The starting design was an 88-residue minibinder modelled against an ATP-binding protein from Streptomyces. Its first strand paired with the target's N-terminal strand, while its helix and fourth strand lay against the target's sheet. All structures and outcomes described here are computed predictions that have not been verified by experiment.

Target sequence: MDTATATATAIATAPASASAPEPPTHPSTVHHPLPPGPQAAREARRVAAWLLAVHPVGRPHDTTEDILLIVSELTSNALRHARPPYALTLSVESGRAGIALSDASPSLPRQHGGRGPLATRGRGLAIIRALGAELFVSPAPLGKQVIAVLTWPE

Starting binder sequence: MSEEERRRARIRLSVDDEDGDTVSIELNAEITFRKEGDEYVVTIKLADGTTLELIRDKPIDMSIVLFFLPLRFYPFLKERLEEKKRRR

Here is the predicted structure of the unmutated complex.
């Protein structure tokens, strides 16, 4: 299982004030396709645990458990509500982790009277929010990602 | 008046692997921040016509956009990196 560092840097923005560069970060990132059945949750947790164990990004020890729980809850949500193929992308940096679970179910257009994509109220999504993570959805041409971002001091 | 904020940005995305191999791309993006009902929507238009959306129930700023892009584009960049390695 290979890792890589993935970063984005704004080189120029408008308006042209002095760039507000953040210090360079070196996130450890992994992308891992998941099996289409109940083993997906176990595999996603295994991959996440491996990344968190091998990379020297400092974090409080209870944050590791929170990230693993978020991975499990996102994966279970996809198994319950979405079609394969699934994939996990996890990026961990100083003070922040991003956890994206991809699936092949399109974001359905909102119908009149319908709620937006973040209005879904699964027990797992509520747990993710209770841990202090923020949830995002990104529609894509062949599927979607449900993304959690957890931040912590230092 | 519309509740819409628009910015242009040039963004470098890079992936470096454990062997020291690297790929980078630069994205020229027009980024629109707006509110739609109870949701905040960011639209990222790339020069090739690709449009991405990020939707949240709280305001979204550029730091979140810059964190999102590596997650969104990582599989594409990793595939390019693997292809580059196969050519050598």
């Amino acid at each position: 299982m290979d890792t890589a560092t993935a970063t984005a840097t704004a080189i120029a923005t408008a308006p042209a004030s002095a760039s507000a560069p953040e210090p360079p970060t070196h996130p450890s990132t992994v992308h891992h396709p998941l099996p289409p059945g109940p083993q997906a949750a176990r595999e996603a947790r295994r991959v996440a645990a491996w990344l968190l164990a091998v990379h020297p990004v400092g974090r409080p020890h209870d944050t590791t458990e929170d990230i693993l729980l978020i991975v499990s809850e996102l994966t279970s949500n996809a198994l319950r509500h979405a079609r394969p193929p699934y994939a996990l992308t996890l990026s961990v940096e100083s003070g922040r982790a991003g956890i994206a679970l991809s699936d092949a179910s399109p974001s359905l257009p909102r119908q009149h009277g319908g709620r937006g994509p973040l209005a879904t109220r699964g027990r797992g999504l509520a747990i993710i929010r209770a841990l202090g993570a923020e949830l995002f959805v990104s529609p894509a041409p062949l599927g979607k990602q449900v993304i959690a971002v957890l931040t912590w001091p230092e | 008046m519309s509740e819409e904020e628009r910015r242009r940005a040039r963004i470098r995305l890079s992936v470096d692997d454990e062997d020291g191999d690297t790929v980078s791309i630069e994205l020229n993006a027009e980024i629109t921040f707006r509110k739609e009902g109870d949701e905040y929507v960011v639209t990222i238009k790339l020069a090739d016509g690709t449009t991405l959306e990020l939707i949240r129930d709280k305001p979204i700023d550029m730091s979140i956009v810059l964190f999102f892009l590596p997650l969104r584009f990582y599989p594409f960049l990793k595939e390019r990196l693997e292809e580059k390695k196969r050519r050598r």

Each step made one substitution in the template, the best binder up to that point.

The first step, Tyr74Arg, replaced a helix residue that lay against target Ala4, Ala6, Thr29, His31 and Thr89. Predicted affinity stayed about the same, and the template was kept. Arg74 only grazed target Thr29, but the binder shifted and its Glu53 met target Pro139, which may have offset the lost packing.

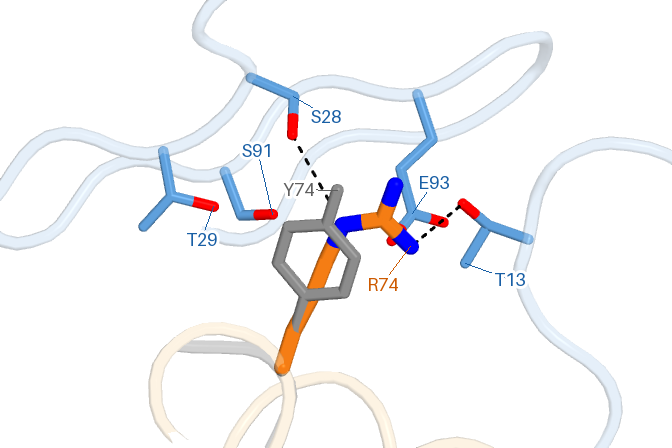
Tyr74Arg, with the old side chain in gray, the new one in orange, and target residues including Thr29, Ser91 and Glu93 in blue. Each close-up shows one of several predicted models, with close polar atoms joined by dashes; the description keeps to bonds found in a majority of the models.

Pro75Tyr changed the next helix residue, which rested on target His31. The variant probably bound about as well as the template and was not adopted. It could not be placed reliably on the target, so contacts offered no explanation.

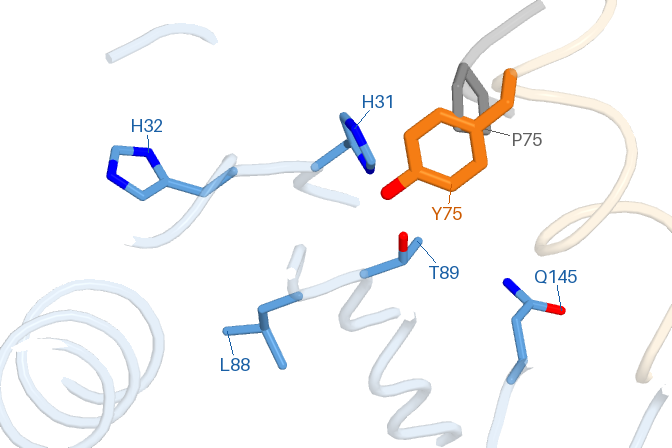
Pro75Tyr, shown with target His31, His32 and Thr89.

Arg10Glu reversed a charge in the first strand, where the arginine made backbone hydrogen bonds with target Ile11 and Ala12 and leaned on Ile11. Judged against the template, the variant's predicted hold was looser. Its pose was uncertain; since glutamate can make the same backbone bonds, the side chain presumably mattered.

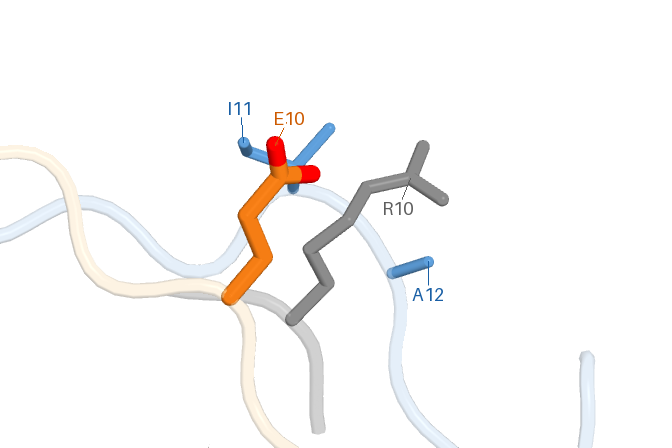
Arg10Glu, shown with target Ile11 and Ala12.

Tyr74Phe removed the hydroxyl from the helix ring that contacted target Ala4, Ala6, Thr29, His31 and Thr89. Modelled binding was much stronger, and this variant became the template. In a shifted pose, Phe74 kept the first four contacts and exchanged target Thr89 for Asp2 and Thr3. A fully nonpolar ring may suit the alanine and threonine methyl groups here, because it can be buried without stripping water from a polar group.

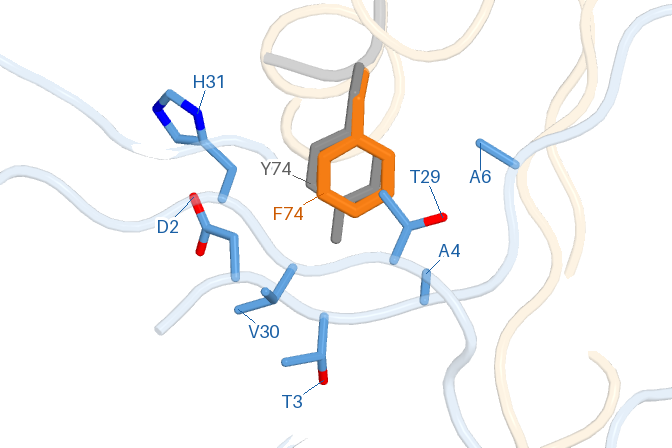
Tyr74Phe, shown with target Asp2, Thr3, Ala4, Ala6, Thr29 and His31.

Ile55Arg altered a fourth-strand residue that touched target Pro117 and shared a backbone hydrogen bond with target Val137. The model expected binding to fall sharply. Arg55 made neither contact and sat near target Arg110, suggesting that repulsion between positive charges compounded the loss of nonpolar packing.

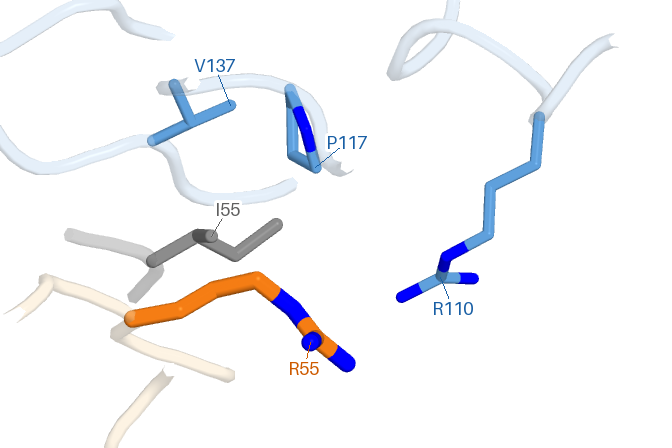
Ile55Arg, shown with target Arg110, Pro117 and Val137.

Lys58Tyr replaced a loop lysine that lay just within reach of target Glu134. The resulting interface was predicted to bind far worse. The binder adopted a different pose, with Tyr58 against target Ala10 and Ile11. Even a loose attraction between lysine and glutamate may have helped orient the template.

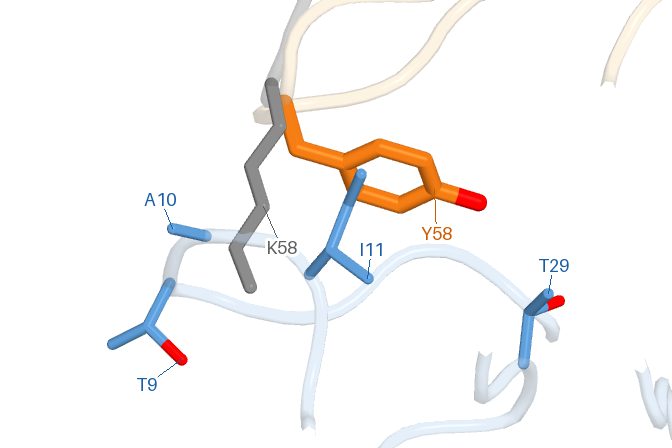
Lys58Tyr, shown with target Thr9, Ala10, Ile11 and Thr29.

Phe74Asp put a short acidic side chain in place of the ring lying on target Asp2, Thr3, Ala4, Ala6, Thr29 and His31. Predicted affinity went down steeply. Asp74 found no lasting partner, the pose shifted, and binder Phe68 left target Ser138. A carboxylate is costly to bury and probably could not cover the same surface.

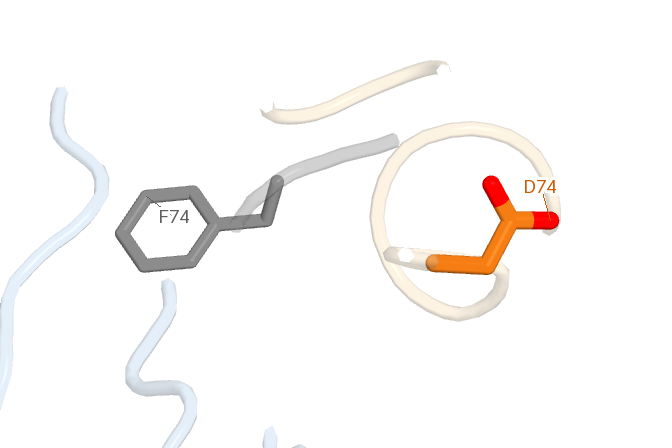
Phe74Asp, with no target residue near enough to be drawn.

Leu54Trp enlarged a fourth-strand side chain that rested on target Phe136. The variant probably bound much worse, according to the model. Trp54 still met target Phe136, but binder Phe68 lost target Ser138. The bulky indole may have disturbed neighbouring packing, although hydrogen bonds gained elsewhere left the cause unclear.

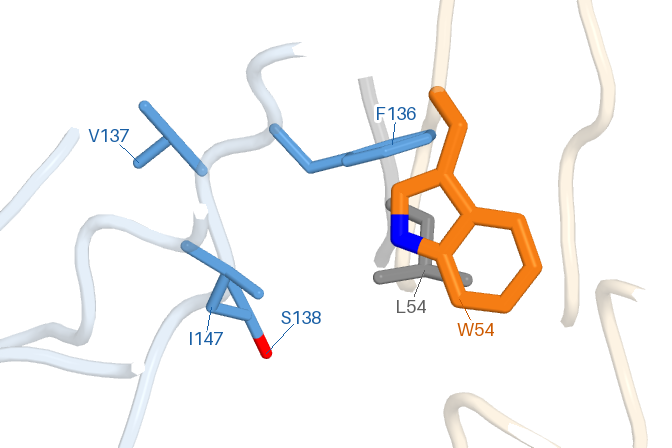
Leu54Trp, shown with target Phe136, Ser138 and Ile147.

Asp57Gly removed a loop side chain that formed a salt bridge with target Arg129. Relative to the template, the modelled hold on the target was looser. Gly57 had no stable contact and the binder docked differently, plausibly reflecting both the missing charge pair and a more flexible loop.

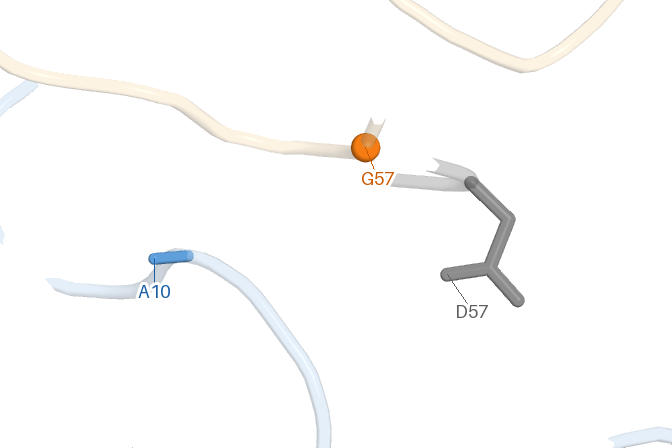
Asp57Gly, shown with target Ala10.

Leu71Met changed a helix residue that only skimmed target Thr89, Ser91, Gly98, Gln145 and Ile147. Computed binding was stronger, and the variant, now carrying Leu71Met/Tyr74Phe, became the template. Met71 settled against target Thr89, Ser91 and Gly98. Its longer, unbranched side chain probably reached these small sheet residues more easily than leucine did.

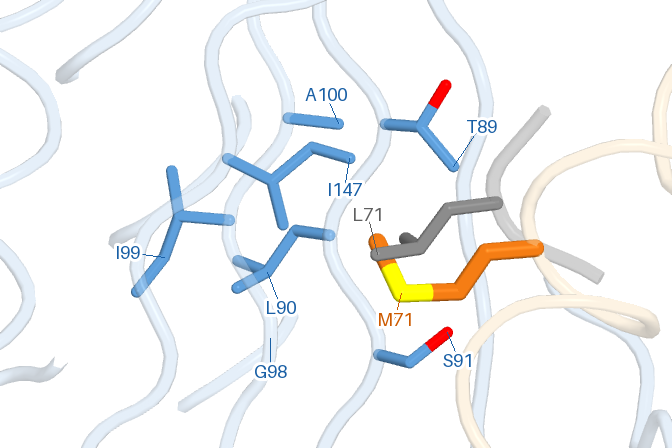
Leu71Met, shown with target Thr89, Ser91, Gly98 and Ile147.

Pro70Ala replaced a helix proline that lay along target Ala8, Thr9 and Ala10. The model expected a large fall in binding. Ala70 kept only slight contact with target Ala8, the pose shifted, and binder Ile55 lost target Pro139. The proline ring likely supplied both packing surface and local rigidity.

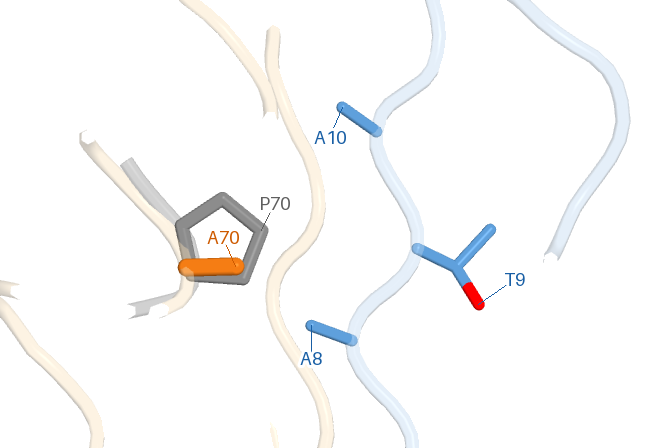
Pro70Ala, shown with target Ala8, Thr9 and Ala10.

Ser63Gln lengthened a helix residue that was hydrogen-bonded to target Arg96. The modelled interface bound far worse. In a different pose, Gln63 lay against target Ala140 and Pro141 and made a backbone hydrogen bond with target Gln145. Glutamine may have been too long to preserve the serine's bonding geometry.

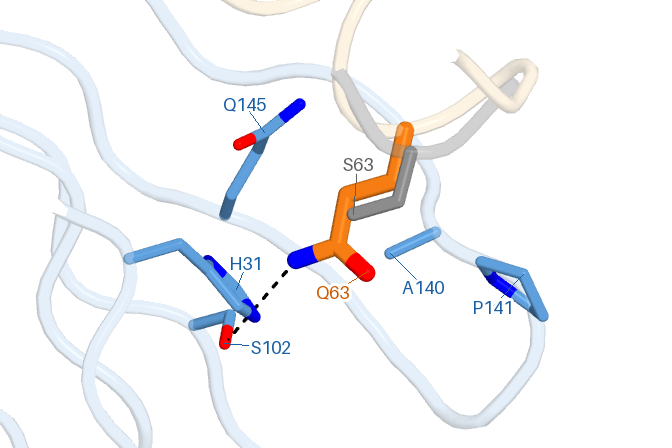
Ser63Gln, shown with target Ala140, Pro141 and Gln145.

Phe74Ala removed the ring that, in this template, covered target Ala6, Thr29, Val30 and His31. Predicted affinity dropped greatly. No dependable pose emerged, but the result was consistent with this site favouring a large nonpolar side chain.

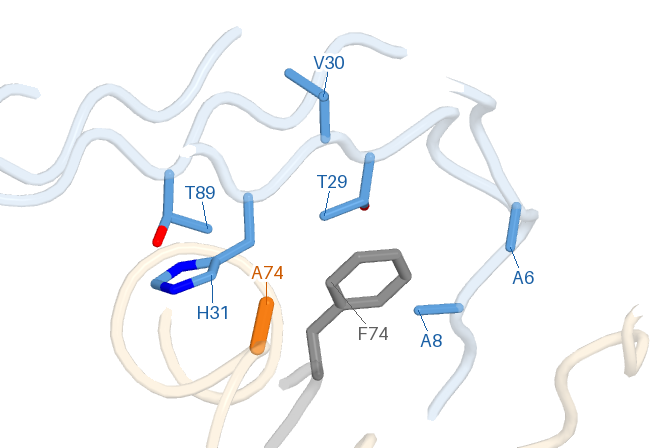
Phe74Ala, shown with target Ala6, Thr29, Val30 and His31.

Met71Ala shortened the helix side chain seated on target Thr89, Ser91 and Gly98. The prediction was that this variant probably bound much worse. Ala71 merely brushed target Thr89 and Ser91. Both alanine and leucine thus made marginal contact where methionine packed closely, pointing to reach as the likely requirement.

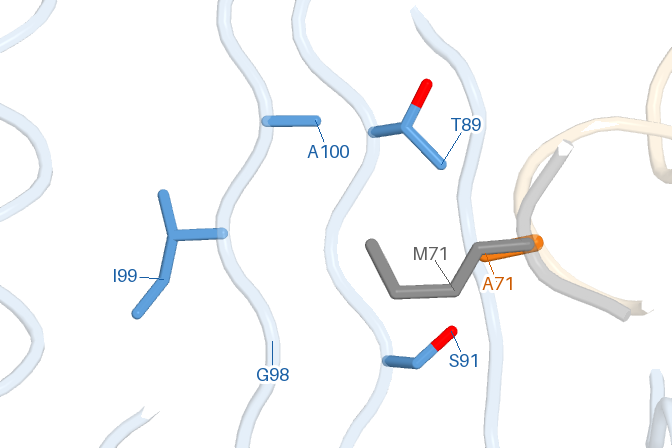
Met71Ala, shown with target Thr89, Ser91 and Gly98.

Arg12Ala trimmed a first-strand residue whose backbone was hydrogen-bonded to that of target Ile11. Compared with the template, the variant's expected hold was far looser. No pose could be assigned with confidence, leaving the cause open, though alanine's low preference for strands may have weakened the pairing.

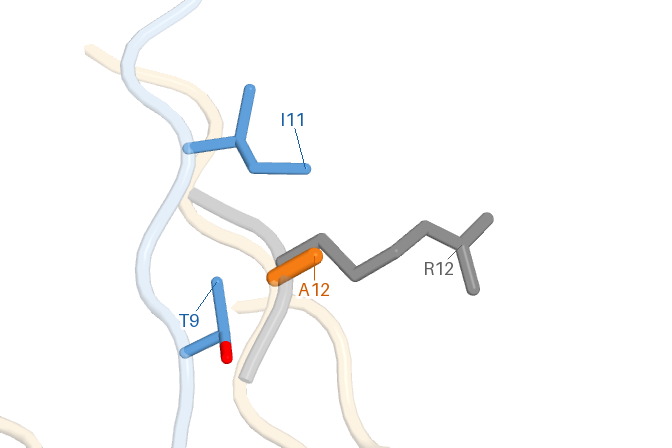
Arg12Ala, shown with target Thr9 and Ile11.

Ile55Met replaced the fourth-strand isoleucine, which now contacted target Arg110, Pro117 and Pro139 and paired with the backbone of target Val137. Predicted binding was much weaker. The binder sat differently, and Met55 had no consistent partner. As neither methionine nor arginine could stand in, isoleucine's strand-favouring β-branched shape probably mattered beyond its hydrophobicity.

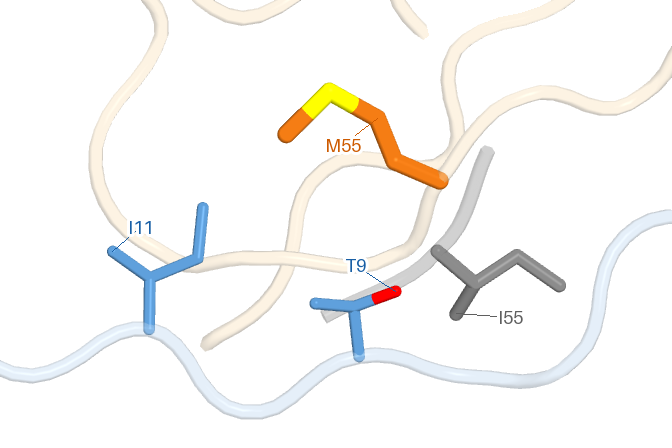
Ile55Met, shown with target Thr9 and Ile11.

Ile11Val shortened a residue in the binder's first strand that lightly touched target Ala10, Ile11 and Ala12. The model expected binding to hold roughly steady, and the template was retained. Binder Val11 rested on target Ala10, while binder Ile55 lost target Pro117. Valine, also β-branched, presumably supported the strand about equally.

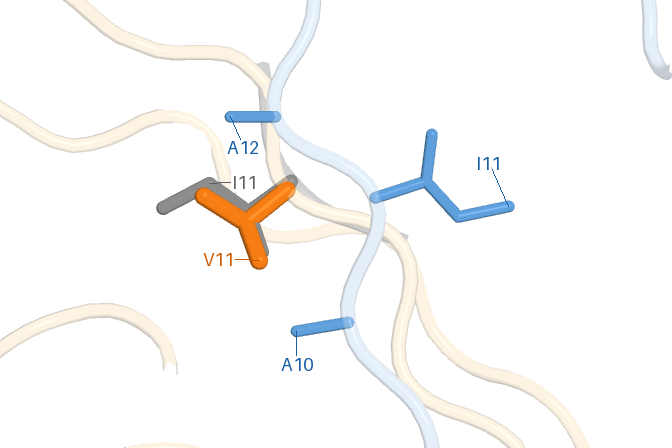
Binder Ile11Val, shown with target Ala10, Ile11 and Ala12.

Glu39Arg reversed the charge of a third-strand residue at the fringe of target Arg110, Gly116, Pro117 and Leu118. The computed interface bound much as before, so the template stood. Arg39 made no persistent contact, and binder Ile55 again lost target Pro117. This peripheral position apparently contributed little with either charge.

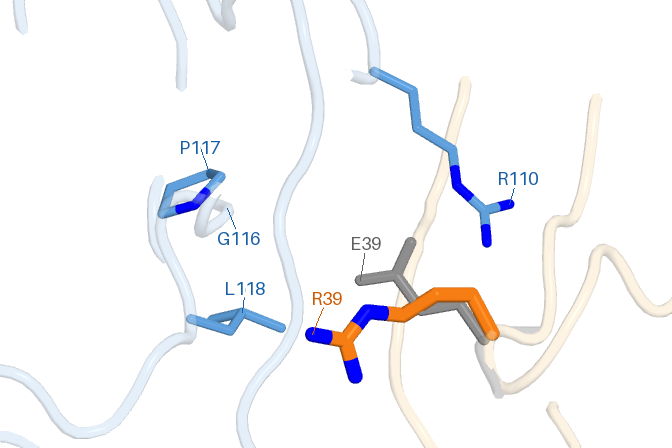
Glu39Arg, shown with target Arg110, Gly116, Pro117 and Leu118.

The best design overall was Leu71Met/Tyr74Phe, which had a confidently modelled interface and was predicted to bind far better than the starting design.

Final binder sequence: MSEEERRRARIRLSVDDEDGDTVSIELNAEITFRKEGDEYVVTIKLADGTTLELIRDKPIDMSIVLFFLPMRFFPFLKERLEEKKRRR

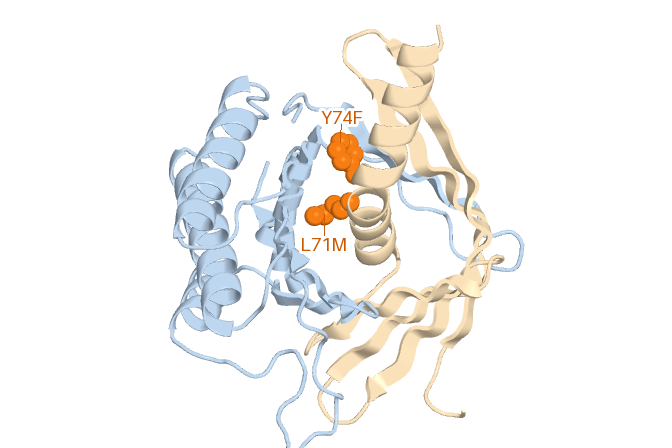
The final complex, with the target in pale blue, the binder in pale orange, and the Leu71Met/Tyr74Phe side chains as orange spheres.

Taken together, the predictions favoured a binder that combined strand pairing with close nonpolar packing. In the final model, binder residues 10, 12, 14 and 16 paired with the backbone of target Thr13, Ile11, Thr9 and Thr7, a register two residues along from the start, and arginine was preferred to the replacements tried at 10 and 12. The helix did best with a nonpolar ring at 74, methionine's reach at 71, proline at 70 and a small hydrogen-bonding serine at 63. Binder Phe67 and Phe68 also lay on the target's sheet but were not varied. In the fourth strand and adjoining loop, the model favoured leucine at 54 against target Phe136, β-branched isoleucine at 55, aspartate at 57, and lysine at 58 opposite target Glu134.

Binder positions 11, 39 and 75 tolerated the single substitution tried at each. The predictions argued against small side chains at 70, 71 and 74, added bulk at 54 and 63, removal of the loop charges, and a positive charge at 55 beside target Arg110.